Biochemist: A proline sits between an isoleucine and a glycine in a loop of our target, a bacterial nucleotidyltransferase domain-containing protein. How does a 70-residue minibinder approach it?

The target sequence: MNWKLFRPRRSAPRGRRSIPDRKPDSEKQMVSEDKINEAVRRIVEGFHPVRVILFGSHARGTADEMSDVDLLILHPLDGSMTRRQLTTAMDNALYGLSLPRDIVVMTPEEFESERDIPGTVARPAWLQGKVLYDCAA

The starting binder: QEFDFADSDDYDEKMWRARNRFNRNVPDDSPTVKLMRELKRLFIEAYKQGNDPEFRKFYREMMSLLRRYQ

In silico complex, binder last:
């Protein structure tokens, strides 16, 4: 990671003419990695998911300060909670983190079935996502 | 079958964002949720069969239904 994108802090680094400069500030690649790591920790400890996948602009490296952190959580649905109830519980576990986010829950079976299909959330998570937690790892 | 994958990211984002809002706003046992589940099943099946006209039809029907909950 080249942190010295930190040149003198001005409105923009002068080394890039045609680029609006929001060139990545290392400690600030948009949303703090510490907050994302804490979100994953809370979800993993509270819910024991199969996998947590970061997708969307943060995974593509195109996020800005206003971008939501998109998290796809692979978790079984065994009838004790609906998808909506589980998603809400996971989102509530992130209270107080000041992390703009969007939580999506799928079963592992749904993910495998849909990951090649345009219009699904599974496809961008499969093609561009970063696996932040895997229970088998 | 002739799917247009060049614009796939745009399709993905529009659809999953709309479904996420729908899931937040519509009661689980409404007739609308039943219809959405059936449309999702049909559009997935059409894709797996390589039936592009049906896939695009069901995609549009899903988006039309979802727009009510934007």
């Amino acid at each position: 990671m080249n942190w010295k994108l930190f040149r003198p802090r001005r409105s923009a680094p002068r080394g890039r003419r045609s680029i609006p400069d929001r060139k990545p500030d290392s400690e600030k690649q948009m949303v703090s990695e510490d907050k994302i790591n804490e979100a994953v920790r809370r979800i993993v400890e509270g819910f024991h998911p199969v996998r947590v996948i970061l997708f969307g602009s943060h995974a593509r490296g195109t996020a800005d300060e206003m971008s939501d952190v998109d998290l796809l959580i692979l978790h079984p649905l065994d009838g004790s909670m609906t998808r909506r109830q589980l998603t809400t519980a996971m989102d509530n576990a992130l209270y107080g983190l000041s992390l703009p986010r969007d939580i999506v829950v799928m079963t592992p079976e749904e993910f495998e079935s849909e990951r090649d299909i345009p219009g699904t959330v599974a496809r961008p998570a499969w093609l561009q996502g970063k696996v932040l937690y895997d229970c088998a790892a | 079958q002739e799917f247009d994958f060049a614009d796939s990211d745009d399709y993905d984002e529009k659809m999953w964002r709309a479904r996420n809002r729908f899931n937040r706003n519509v009661p689980d046992d409404s007739p609308t949720v039943k219809l959405m589940r059936e449309l999702k099943r049909l559009f997935i099946e059409a894709y797996k069969q390589g039936n592009d006209p049906e896939f695009r039809k069901f995609y549009r029907e899903m988006m039309s239904l979802l727009r009510r909950y934007q």

Structural biologist: Three helices gather around that proline, the target's Pro118, and the contacts extend to its Arg84 and Asp102. All structures here are predictions, and each effect comes from a computed rating of the interface rather than a measurement. Substitutions are always in the binder, and each variant is compared with the template, the best design so far.

Biochemist: What about lysine in place of Arg19 and asparagine in place of Ile44? Arg19 grazes the target's Gly119 and Val121; Ile44 packs against its Glu114 and Ile117.

Structural biologist: The pair is predicted to impair binding severely, leaving no reliable pose. Polar asparagine may suit Ile117 poorly, though neither substitution is isolated.

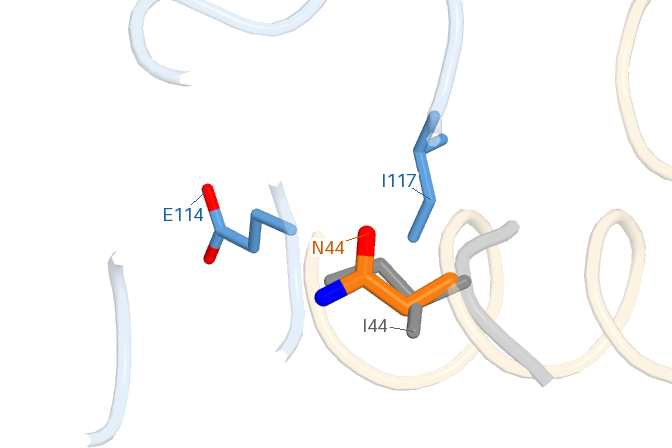
Asparagine in place of Ile44 near Glu114 and Ile117, with the old side chain gray, the new orange and the target blue. Throughout, dashed lines are the polar contacts of just the one model drawn; the text counts only contacts that most of the models share.

Biochemist: Suppose glutamines replace Asp12 and Asp28, and threonine replaces the binder's Phe55. Asp12 touches the target's Gly119, Arg123 and Pro124, Asp28 pairs with its Arg84, and Phe55 rests on its Pro118.

Structural biologist: Predicted binding is greatly impaired, and the binder's placement becomes uncertain. Two salt bridges and an aromatic contact are at stake together, so the cause is unclear.

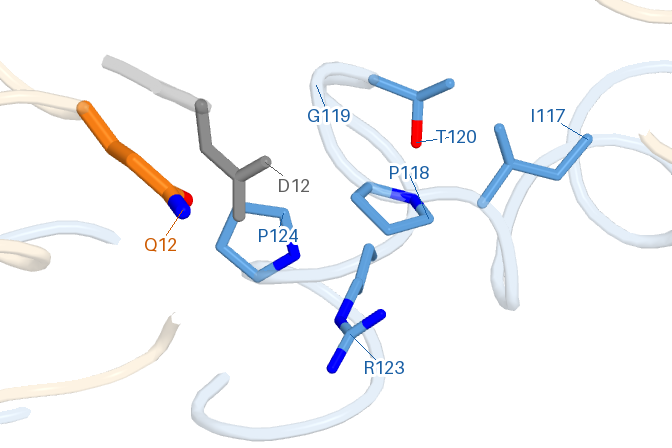
Glutamine in place of Asp12, with the target's Gly119, Arg123 and Pro124.

Biochemist: And tyrosine in place of Trp16, with glutamate in place of Asp28? Trp16 lies against the target's Phe55, Asp70 and Val121, and Asp28 against its Arg84.

Structural biologist: This is predicted to improve binding and becomes the template. Tyr16 trades Asp70 for the target's Pro124, while Glu28 packs against Arg84 without the salt bridge. The smaller ring may fit better, but either substitution could be responsible.

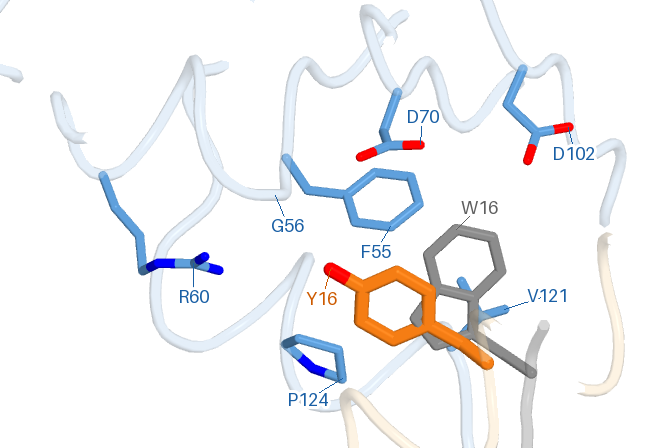
Tyrosine in place of Trp16, with the target's Phe55, Asp70, Val121 and Pro124.

Biochemist: What of glutamine in place of Met36, which has no lasting target contact, and leucine in place of Ile44, beside the target's Glu114 and Ile117?

Structural biologist: They are predicted to impair binding sharply, with no dependable pose. The contacts don't explain it; Met36 might support the binder's own fold.

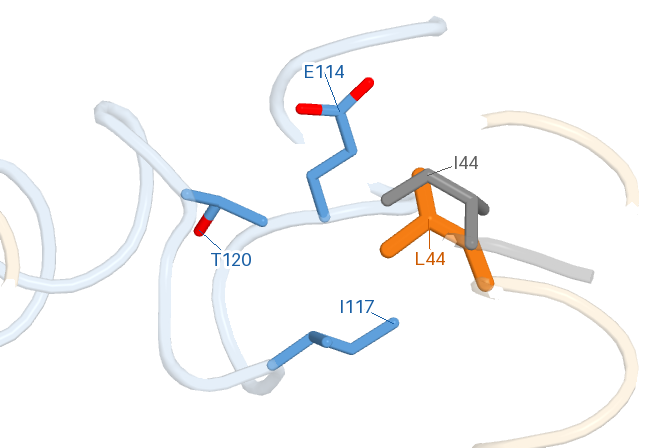
Leucine in place of Ile44, with the target's Glu114 and Ile117.

Biochemist: Lys40, in helix 2, forms a salt bridge with the target's Glu114. What does tyrosine do there?

Structural biologist: It is predicted to improve binding, and joins the template. Tyr40 both hydrogen-bonds to Glu114 and packs against it, probably offering more than an exposed charge pair does.

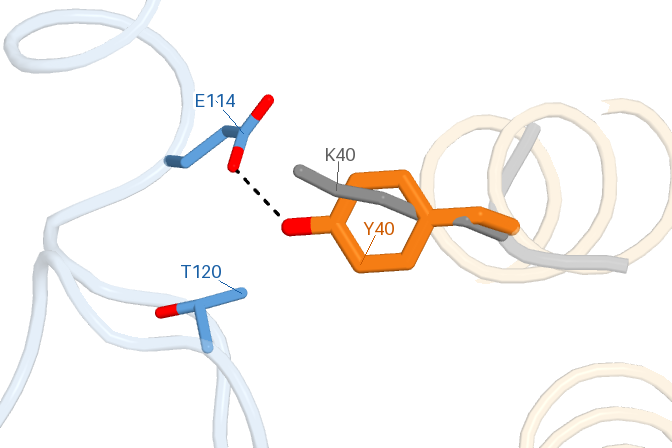
Tyrosine in place of Lys40, with the target's Glu114 and Thr120.

Biochemist: Take serine in place of Asp12, lysine in place of Tyr40 and leucine in place of Phe43. Asp12 pairs with the target's Arg123, Tyr40 meets its Glu114, and Phe43 covers its Ile117 and Gly119.

Structural biologist: Binding is predicted to be much impaired. Ser12 keeps a bond to the Gly119 backbone but loses Arg123, Lys40 restores its salt bridge, and Leu43 only brushes Pro118. Removing both rings plausibly costs packing.

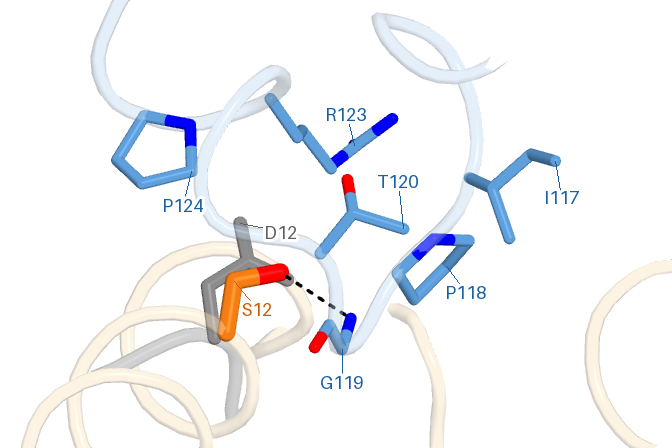
Serine in place of Asp12, with the target's Gly119, Arg123 and Pro124.

Biochemist: How about glutamine in place of Asp12, removing that charge beside the target's Arg123, and lysine in place of Phe43, over its Ile117 and Gly119?

Structural biologist: The prediction is heavily impaired binding. Gln12 hydrogen-bonds to Arg123, and Lys43 to the target's backbone at Pro118 and Gly119. Those bonds may not repay the lost nonpolar cover.

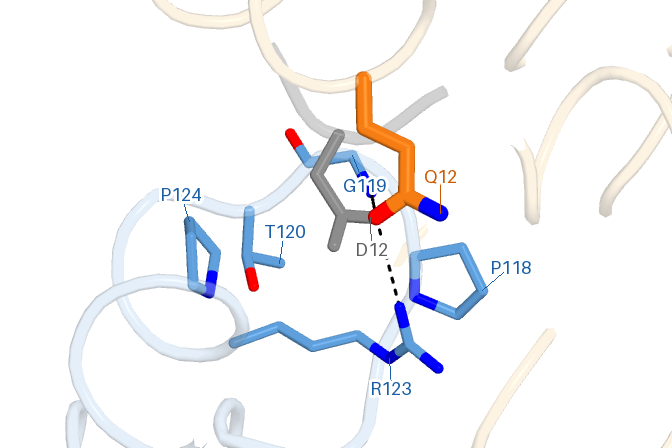
Glutamine in place of Asp12, with the target's Pro118, Gly119 and Arg123.

Biochemist: Consider glutamate in place of Asp9, which hydrogen-bonds to the target's Gln128, and arginine in place of Tyr16, against its Phe55, Val121 and Pro124.

Structural biologist: That is predicted to impair binding greatly. Glu9 keeps its bond. Arg16 pairs with the target's Asp70 and Asp102, but the binder's Arg17 and Arg24 lose their bridges to those acids, suggesting competition among the arginines.

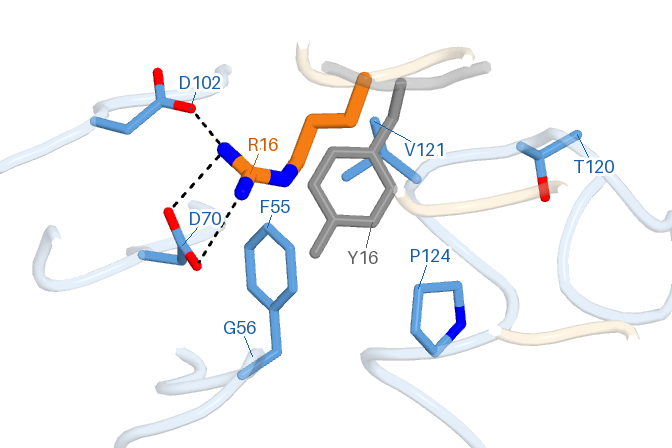
Arginine in place of Tyr16, with the target's Phe55, Asp70 and Asp102.

Biochemist: What if valine replaces Asp9, isoleucine replaces Asn23 and alanine replaces Glu28? Asp9 bonds to the target's Gln128, and the other two contact its Arg84.

Structural biologist: Together they are predicted to impair binding. Val9 packs against the target's Pro124, Leu127 and Gln128, and Ala28 still touches Arg84. Ile23, however, loses its hydrogen bonds to Arg84, including the backbone one, perhaps because a beta-branched residue fits this helix poorly.

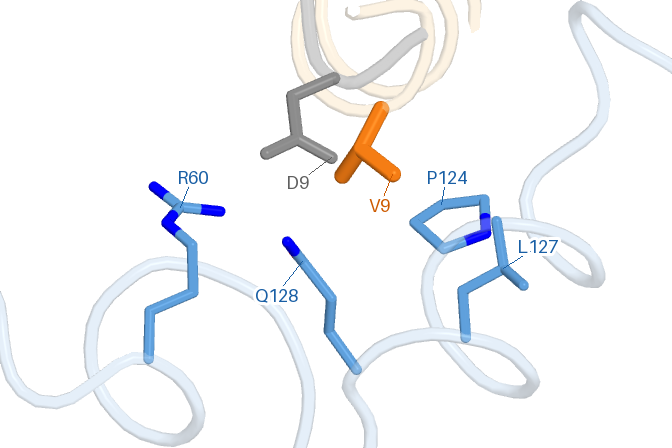
Valine in place of Asp9, with the target's Pro124, Leu127 and Gln128.

Biochemist: And glutamate alone in place of Ile44, against the target's Glu114 and Ile117?

Structural biologist: Severely impaired binding is predicted, without a trustworthy pose. A carboxylate would probably be repelled by Glu114 and be costly to bury against Ile117.

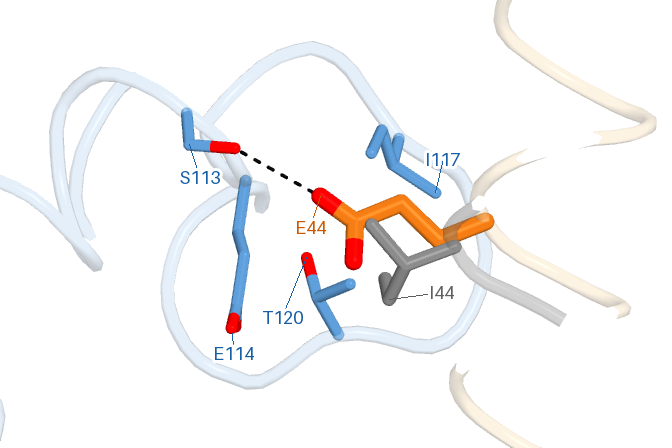
Glutamate in place of Ile44, with the target's Glu114 and Ile117.

Biochemist: What about tyrosine in place of Asp12 and histidine in place of Arg24? Those residues form salt bridges with the target's Arg123 and Asp102, respectively.

Structural biologist: The variant is predicted to impair binding. Tyr12 reaches the target's Phe55 and Arg60 but leaves Arg123, and His24 finds no stable partner. Either loss could matter.

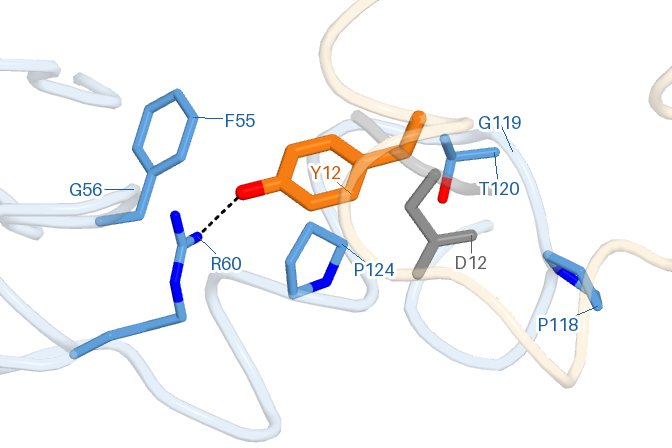
Tyrosine in place of Asp12, with the target's Phe55, Arg60, Gly119 and Pro124.

Biochemist: How does lysine in place of Phe43 fare by itself, over the target's Ile117 and Gly119?

Structural biologist: It is predicted to impair binding, though less than with Gln12. Lys43 again bonds to the loop's backbone, and the binder's Phe55 loses Ile117. This patch seems to prefer nonpolar cover.

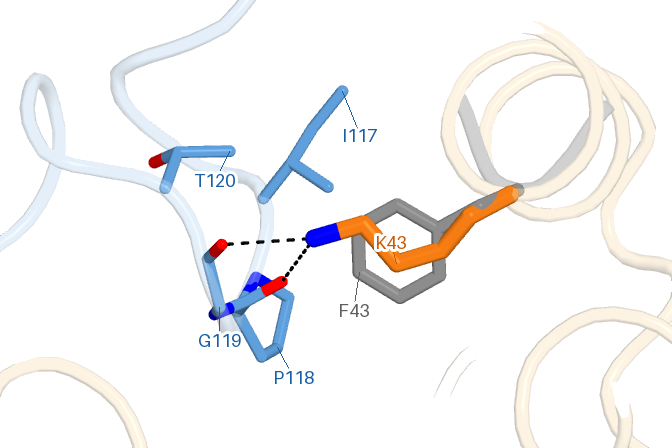
Lysine in place of Phe43, with the target's Ile117, Pro118 and Gly119.

Biochemist: Suppose methionine replaces Tyr11, which skims the target's Gly119, and isoleucine replaces the binder's Phe55, which packs against the target's Ile117 and Pro118.

Structural biologist: Predicted binding is badly impaired. Met11 gains packing against Pro118 and Gly119, but Ile55 loses touch, and the binder's Tyr47 loses its bond to the target's Asp116 backbone. Hydrophobicity without the ring's reach may be insufficient.

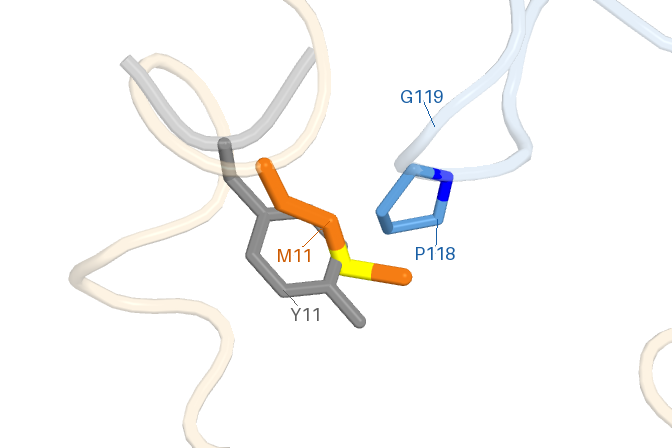
Methionine in place of Tyr11, with the target's Pro118 and Gly119.

Biochemist: And asparagine in place of Arg24, paired with the target's Asp102, plus arginine in place of the binder's Phe55, on the target's Ile117 and Pro118?

Structural biologist: These are predicted to impair binding considerably. Neither new residue holds a contact, which probably weakens two separate parts of the interface.

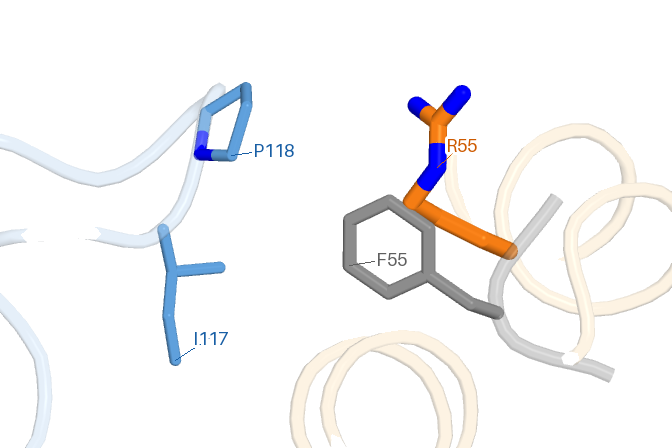
Arginine in place of the binder's Phe55, with the target's Ile117 and Pro118.

Biochemist: Take lysine in place of Glu13, which just reaches the target's Arg60, and aspartate in place of Asn23, which hydrogen-bonds to its Arg84.

Structural biologist: Impaired binding is the prediction. Asp23 keeps the backbone bond and adds a salt bridge to Arg84, but Lys13 brings positive charge near Arg60, which may outweigh any gain.

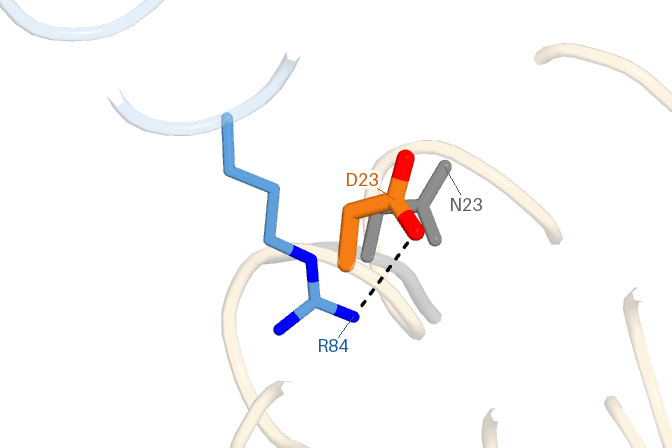
Aspartate in place of Asn23, with the target's Arg84.

Biochemist: What of glutamine in place of Asp12, with leucines in place of Met15 and Ile44? Asp12 contacts the target's Gly119, Arg123 and Pro124, Met15 its Gly119, and Ile44 its Glu114 and Ile117.

Structural biologist: The trio is predicted to improve binding and forms the new template. Gln12 packs against Pro118 and Gly119 and hydrogen-bonds to Arg123, while both leucines preserve the old contacts. Gln12 and Leu44 each appeared in poorer variants, so their effects seem to depend on the accompanying substitutions.

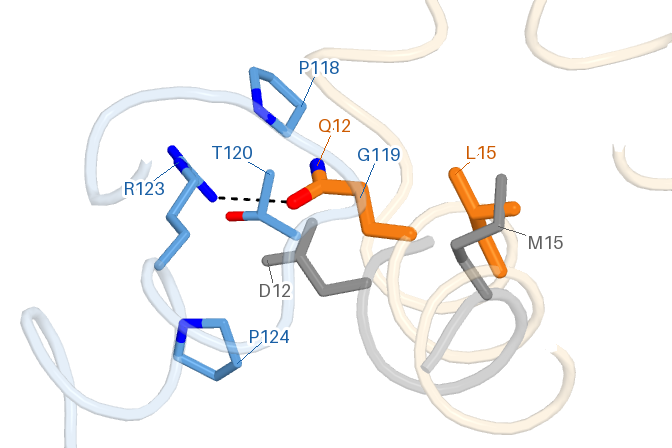
Glutamine in place of Asp12 and leucine in place of Met15, with the target's Pro118, Gly119 and Arg123.

Biochemist: And alanine in place of Tyr11, now without a lasting target contact, plus leucine in place of Asn23, whose backbone bonds to the target's Arg84?

Structural biologist: They are predicted to improve binding, and both enter the template. Leu23 keeps the backbone bond that Ile23 lost. Ala11 touches no target residue, but the binder's Ala6, Gln12 and Tyr16 gain contacts with Pro118 or Gly119. Perhaps less bulk lets the loop settle closer.

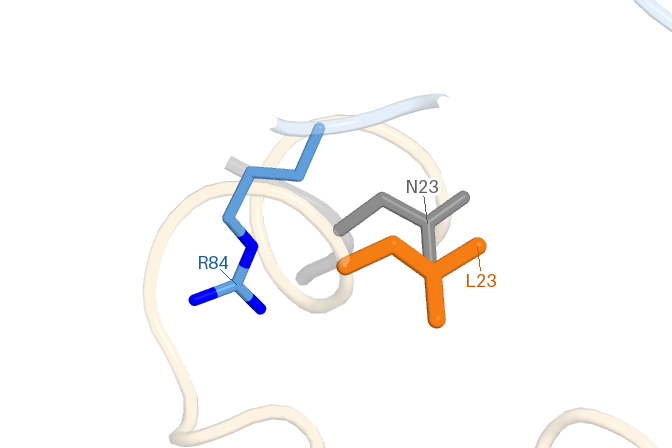
Leucine in place of Asn23, with the target's Arg84.

Biochemist: What about tyrosine in place of Phe22 and arginines in place of Asn25 and Glu28? The first two graze the target's Arg84, and Glu28 now forms a salt bridge with it.

Structural biologist: This is predicted to impair binding, so the template stays. Tyr22 loses contact and both arginines merely brush the target. Replacing an acid and adding positive charges beside Arg84 is the likely cost.

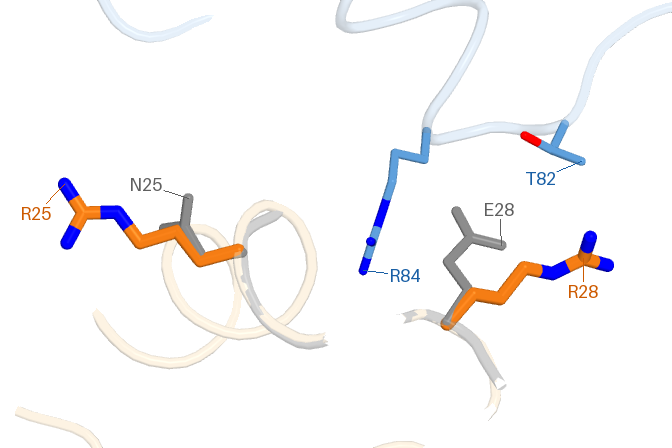
Arginines in place of Glu28 and Asn25, with the target's Thr82 and Arg84.

Biochemist: Which design comes out best?

Structural biologist: The one carrying Ala11, Gln12, Leu15, Tyr16, Leu23, Glu28, Tyr40 and Leu44. It is predicted to improve binding greatly over the start, with a confidently modelled interface.

Its sequence: QEFDFADSDDAQEKLYRARNRFLRNVPEDSPTVKLMRELYRLFLEAYKQGNDPEFRKFYREMMSLLRRYQ

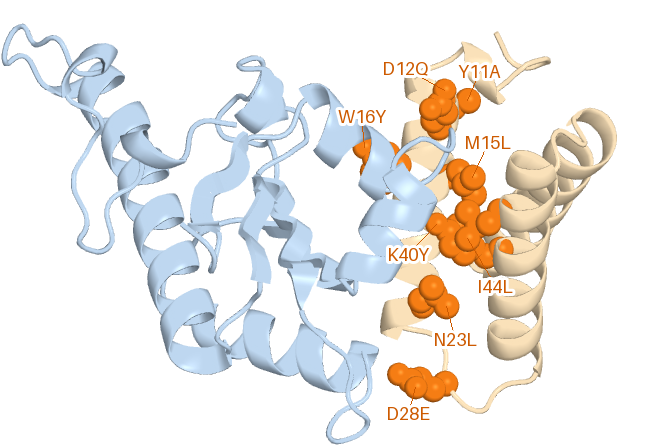
The final complex, with the target pale blue, the binder pale orange and side chains differing from the start as orange spheres.

Biochemist: What does this target want from a binder?

Structural biologist: The predictions favor nonpolar cover for the target's Ile117, Pro118 and Gly119: aromatic rings at binder positions 43, 47 and 55, and aliphatic side chains at 15 and 44. They favor tyrosine at 40 against the target's Glu114, tyrosine at 16 against its Phe55 and Val121, and a polar residue at 12 that reaches its Arg123. The target's Arg84 is held by backbone bonds from 23 and 26 and an acid at 28, and its Asp70 and Asp102 by the binder's Arg17.

The clearest things to avoid are glutamate at 44 and lysine at 43. Less certainly, since these came with other substitutions, the predictions disfavor losing the ring at 55 or the arginine at 24, adding an arginine at 16, and placing positive charge near the target's Arg60 or Arg84.